Minibinder design against a Chloropicon ankyrin repeat protein

The target is an ankyrin repeat domain-containing protein from Chloropicon, possibly just one domain of it, with this sequence: MADVETAAKKEEPVAAAGDQNKDAAKTKEESKVESLYAIYDVTARGAVKSLHDAAERGKVKDVTTFLNNMKNAKEVDGRDKVGRTALMWAVESGSVETVEKLLEAGAKLSIKEAHCGRTAVHLAARSGTLAVMKCVVESIKDKEDRNDMINQPDFNGATPVFLAKQRHSADAQQVFEYLLNQGSKY

Its site combines helix residues, including E56, W89, R126, F162, L163 and Q166, with loop residues such as V82, R84, C116, R118, N156 and A158.

The starting design is a 68-residue minibinder: GKLLRKRIKALEKNIQQYIEALKETGGKLSKKVSDIHSQNITDAANVVPFQAKKEREESKRTGKPPDD

Predicted structure:
Amino acid sequence: MADVETAAKKEEPVAAAGDQNKDAAKTKEESKVESLYAIYDVTARGAVKSLHDAAERGKVKDVTTFLNNMKNAKEVDGRDKVGRTALMWAVESGSVETVEKLLEAGAKLSIKEAHCGRTAVHLAARSGTLAVMKCVVESIKDKEDRNDMINQPDFNGATPVFLAKQRHSADAQQVFEYLLNQGSKY
Amino acid sequence: GKLLRKRIKALEKNIQQYIEALKETGGKLSKKVSDIHSQNITDAANVVPFQAKKEREESKRTGKPPDD
């Protein structure tokens, strides 16, 4: 067993366990809960299988490990069976740090997924938080490249700002307004 | 305009082809992948009225009819 299974002890009475599940502080009881959660997480969904899986799940440590073990920088842009790069999954995860790690590793924003021709910018607009949207757009330092990327239509003619407008979440309005402020035309 | 109607026809054809391809894979798709495809189809269908509106607004702004 990778971790001590609650030191081979069964769970404590419910009252003590409840408080320990809420706190960030590391106590003996909190450590036991974390070990049980890790076991269930592995068996429920299984181990992280790929960079794309780590990116989708927002598992920054696993993303970093995969990136550190890459032999060829071009591997960062590999497409999975769905036709997406890891960056495309990461922008939907809500994990700014995962997105940052992939961009630092050279992940390209220009790659289009296979079904609708959407880039990570389209997907961030359709499903990302404002923080992720900012992270992606602001990583493009050249003003002309940034303008091109935030206005690029997918295969069906949908631009990132159009896709932001299709949303109904609290982030939708913020992402829409952010894109307009960056020069997107709706 | 003729150009707008041509774009709409092409888009509707692409959407229909996408739907037919999904029927070929049926119930083998995970829920996550199925949800991605459903969102893609919905977004693509919403482009049609949006493009029509934008072309009318461009025609008003330029005084040019929405043709070729």

Its second helix supplies most of the contacts, while the first reaches target N156. All structures here are computed, and so is every verdict on whether a swap strengthens, weakens or maintains binding; nothing is measured. Each variant is built on the working design, the best one so far, and compared with it.

The first variant is K13I, at a position in the binder's first helix with no stable target contact. Predicted binding is weaker. The isoleucine finds no partner either, but the pose shifts and binder L11 leaves target N156, so the effect is probably indirect.

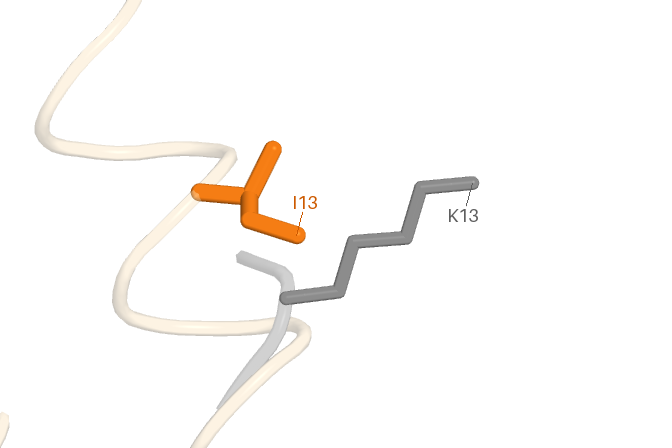
K13I with the old binder laid onto the new pose, the old side chain gray and the new orange; target residues, otherwise blue, are too distant to appear. These views use one predicted model apiece and draw its polar contacts as dashes; the discussion ignores those that don't recur across predictions.

Q39E replaces a second-helix glutamine that rests against target R126. The variant comes out far behind in the prediction. The glutamate still touches R126 but forms no salt bridge, and binder L11 loses target N156. An opposite charge looks attractive here, and the contacts do not explain why it costs so much.

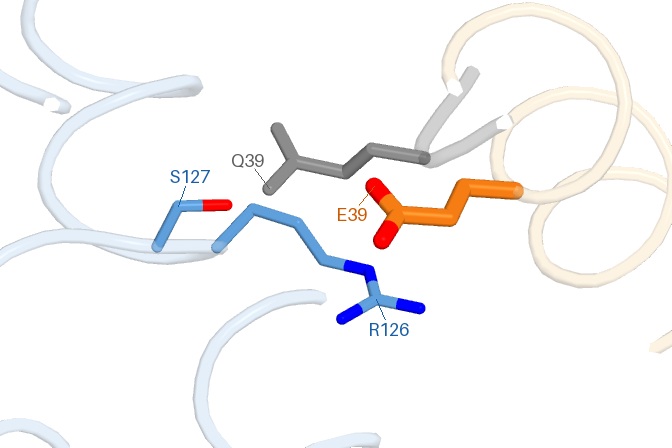
Q39E beside target R126 and S127, with the old binder laid onto the new pose.

D43E lengthens a second-helix aspartate that forms salt bridges with target R118 and R126 and touches L163. Predicted binding is much weaker, and the binder can no longer be placed reliably. Since the charge is unchanged, the likely problem is reach: the longer side chain may not fit against both arginines.

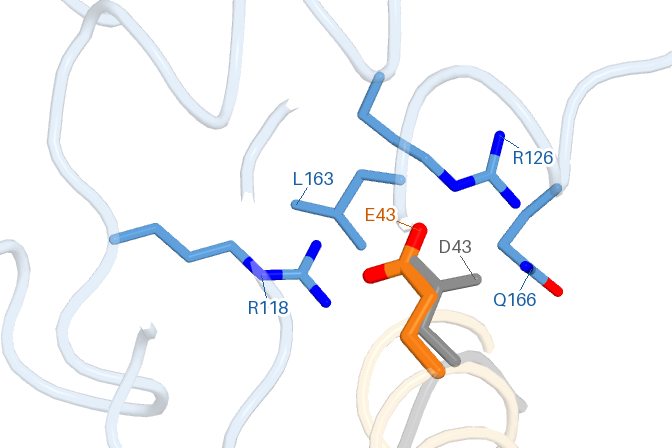
D43E laid onto the earlier pose, with target R118, R126, L163 and Q166.

S34A+Q39K changes a second-helix serine with no lasting contact, along with the glutamine on target R126. This is expected to be a weaker binder. The lysine puts its positive charge close to R126, which may be unfavorable. Binder R7 and A10 replace L11 at target N156, binder I36 gains target V82, and binder N46 loses its hydrogen bond to target Q166.

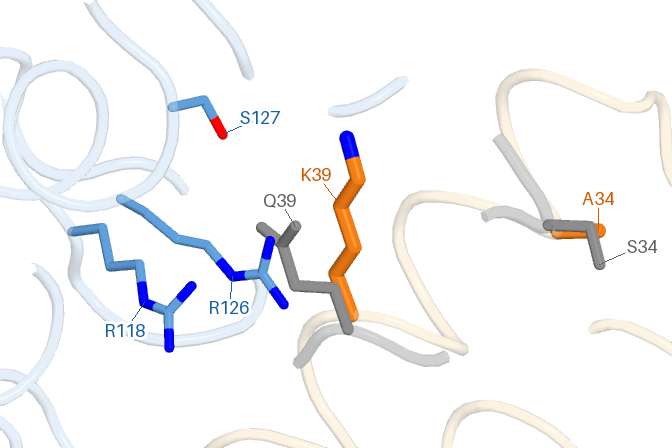
S34A+Q39K with target R118, R126 and S127.

K31E+Q39K pairs the same swap beside target R126 with a charge reversal at a second-helix position that has no steady partner. It falls far behind in the prediction. No dependable pose emerges, so the contacts cannot say which swap is responsible.

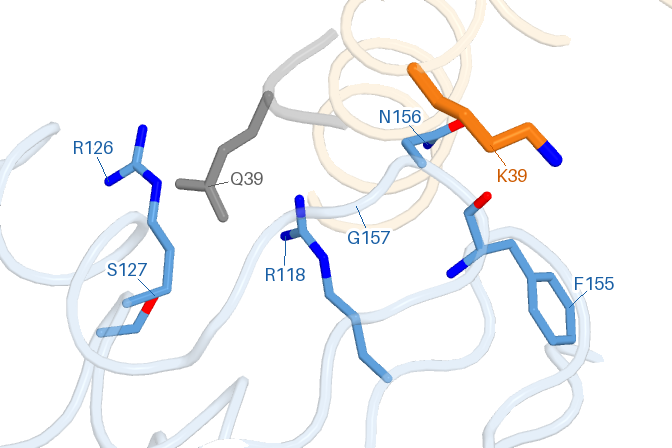
Q39K from K31E+Q39K, laid onto the earlier pose, with target R118, R126, S127, F155, N156 and G157.

Q17N+Q39K again puts lysine by target R126, and shortens a first-helix glutamine that makes no regular contact. Predicted binding is stronger, and this becomes the working design. Binder N17 grazes target H115, and K39 lies against target R126 without the close approach of like charges. Binder R7 and A10 again take over target N156 from L11, R7 also reaches target G157, and the hydrogen bond to target Q166 is lost. Neither swap is isolated, but the effect of lysine at 39 may depend on its company.

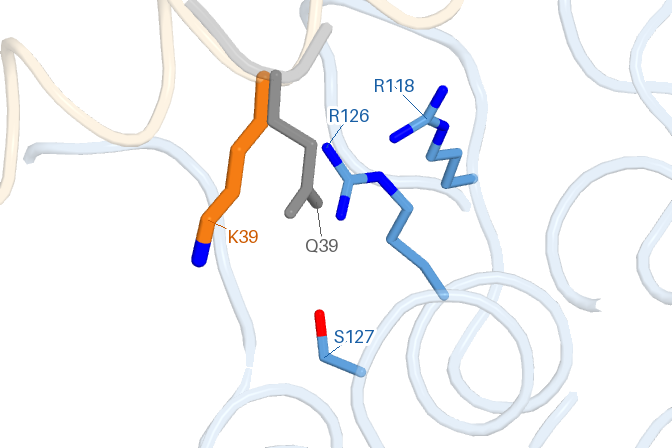
Q39K from Q17N+Q39K, with target R118, R126 and S127.

T42I alters a second-helix threonine that does not steadily touch the target. The variant comes out ahead in the prediction and is carried forward. The isoleucine adds no contact to explain the gain; it may suit the helix better than threonine does.

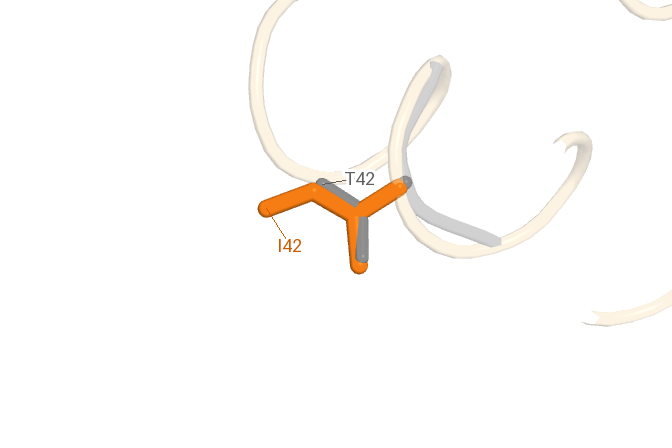
T42I, with no target residue near enough to draw.

D35T+I36L changes neighbors in the second helix: D35 has no stable partner, while I36 sits against target R84 and W89. Predicted binding is much weaker. The leucine touches target V82 instead, T35 gains nothing, and the charge of binder K39 moves close to target R126. Isoleucine's shape plausibly fits the R84 and W89 surface better, though D35T may share the blame.

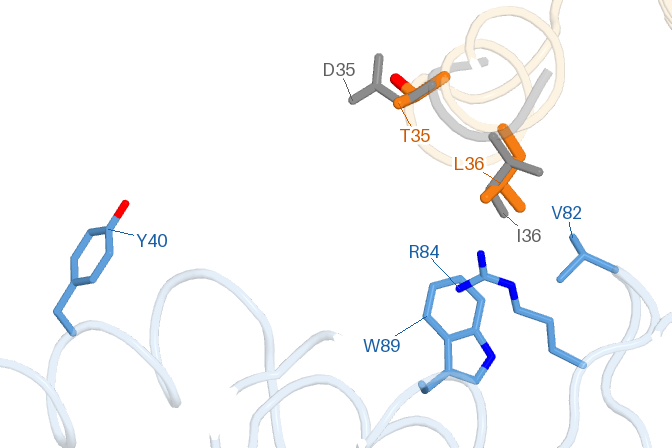
D35T+I36L with target Y40, V82, R84 and W89.

N14L+V47A replaces a first-helix asparagine that hydrogen bonds to target N156 and a second-helix valine lying on target A158 and F162. The result is expected to be a far weaker binder, and its placement is uncertain. Leucine's side chain cannot hydrogen bond and alanine offers less nonpolar surface, so either could contribute.

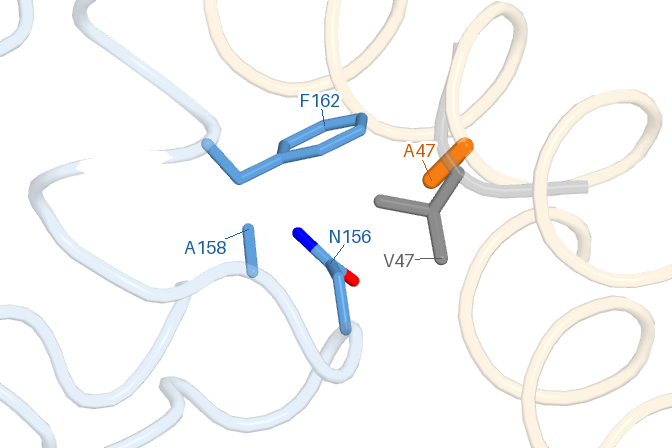
V47A from N14L+V47A, laid onto the earlier pose, with target N156, A158 and F162.

K39H+P49V swaps the lysine on target R126 and a second-helix proline with no steady contact. It comes out ahead in the prediction, and both swaps enter the working design. The histidine stays on R126 and the valine has no stable partner. Binder V33 gains target V82 and binder N46 meets target Q166, while binder F50 loses target Y186. Removing a proline may make the helix more regular, though the two effects are not separated.

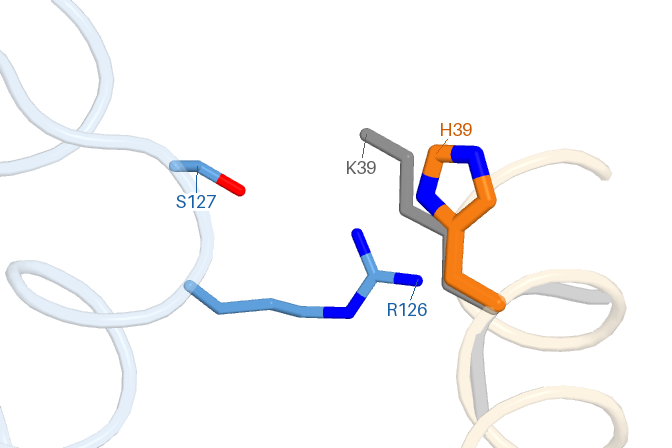
K39H with target R126 and S127.

K6E+H39K reverses a first-helix charge that has no regular target partner and restores lysine beside target R126. Predicted binding is about the same, so the working design stands. The lysine keeps the R126 contact, E6 makes none, and binder V33 slips off target V82.

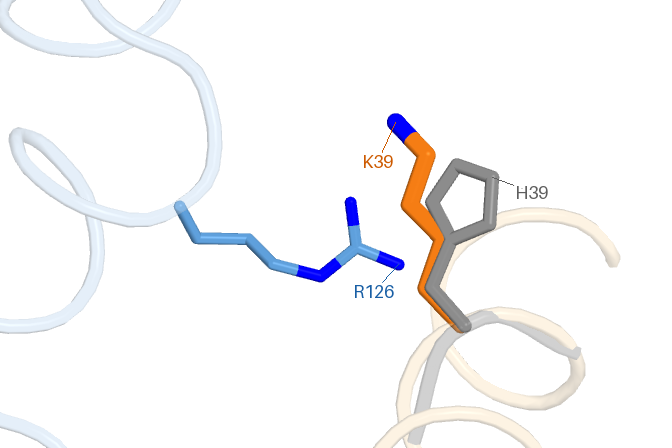
H39K from K6E+H39K, with target R126.

H39K+S59A makes the same exchange at target R126, now with a swap at a noncontacting serine late in the second helix. The prediction is again about level, and neither swap is kept. The lysine touches R126 and the alanine finds no partner. Together these two variants suggest that histidine and lysine are interchangeable here, which points to P49V as the earlier benefit without proving it.

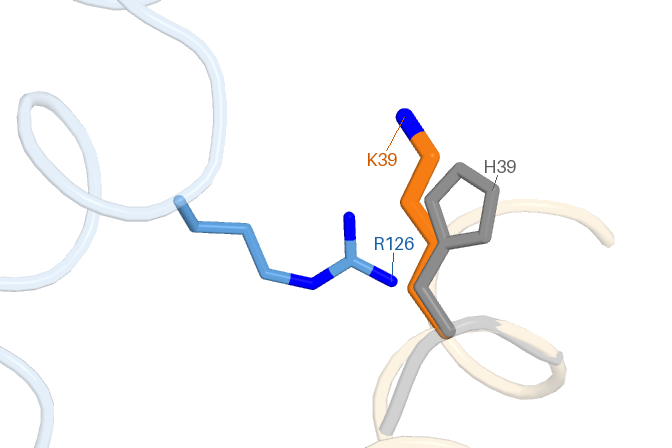
H39K from H39K+S59A, with target R126.

R7G removes a first-helix side chain that leans on target N156. Predicted binding is weaker. Glycine holds no contact there, and both the lost packing and its tendency to loosen helices are plausible causes.

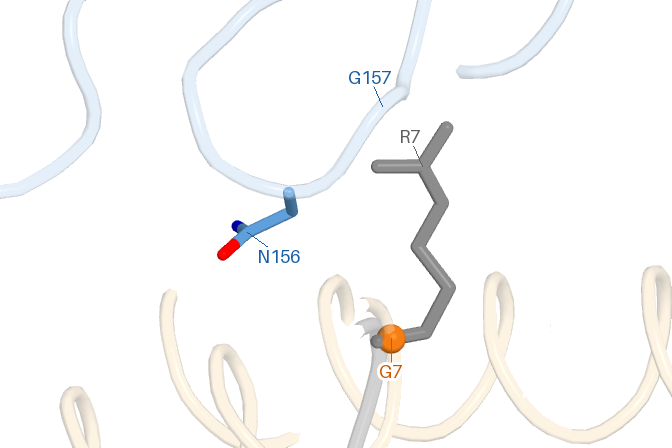
R7G with target N156 and G157.

N14D+V47A changes the asparagine hydrogen bonded to target N156 and the valine that now touches target N156, A158 and F162. The variant lands far behind in the prediction. The aspartate keeps the hydrogen bond, and binder R7 adds one to the backbone of target N156, but the alanine reaches only F162. Both variants containing V47A fare badly, which suggests that valine's bulk matters, although each also alters position 14.

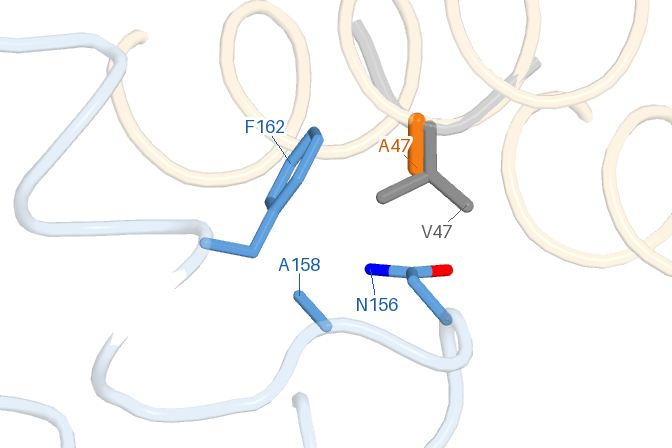
V47A from N14D+V47A, with target N156, A158 and F162.

K32N+N46S shortens two second-helix residues: K32 lies against target E56 and W89, and N46 against target F162 and Q166. This is expected to be a weaker binder. The new asparagine keeps only W89 and the serine only F162, so lost reach at either position may account for the decline.

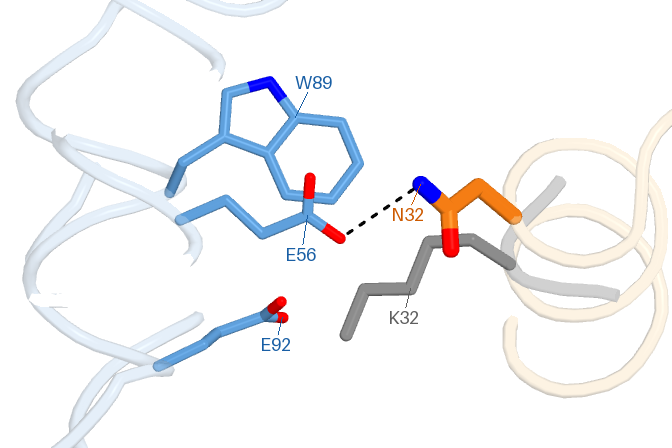
K32N with target E56, W89 and E92.

The best design overall is the start plus Q17N+Q39H+T42I+P49V. Its predicted binding is much stronger than the starting design's, and its interface is modelled with confidence. Its sequence is: GKLLRKRIKALEKNIQNYIEALKETGGKLSKKVSDIHSHNIIDAANVVVFQAKKEREESKRTGKPPDD

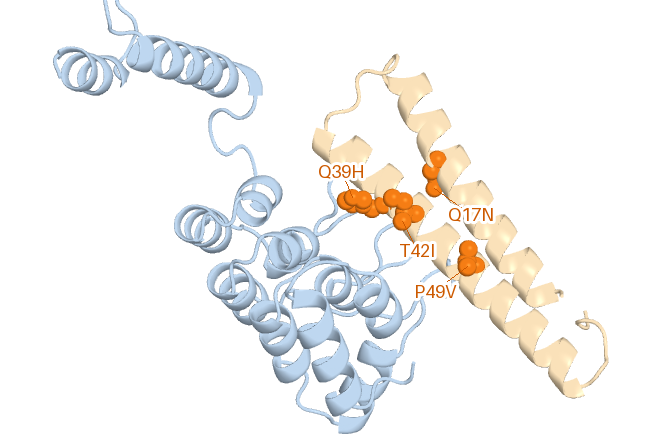
The final complex, with the target pale blue, the binder pale orange and side chains that differ from the start as orange spheres.

Against this target, the predictions favor a helix that presents a short acidic side chain, binder D43, to target R118 and R126. On either side they favor branched nonpolar residues, binder I36 on target R84 and W89 and binder V47 on target N156, A158 and F162, though that evidence comes from paired swaps. The same caution applies to keeping the reach of binder K32 and N46. From the first helix, they favor binder R7 against target N156, with N14 supplying a hydrogen bond there.

Beside target R126, binder position 39 accepts histidine or, in some backgrounds, lysine. The favored design also has nonpolar residues at 42 and 49, away from direct contact, so positions that may shape the helix deserve attention. The predictions argue against glutamate at binder 39 or 43, glycine at 7 and isoleucine at 13, and less certainly against leucine at 36 and alanine at 47.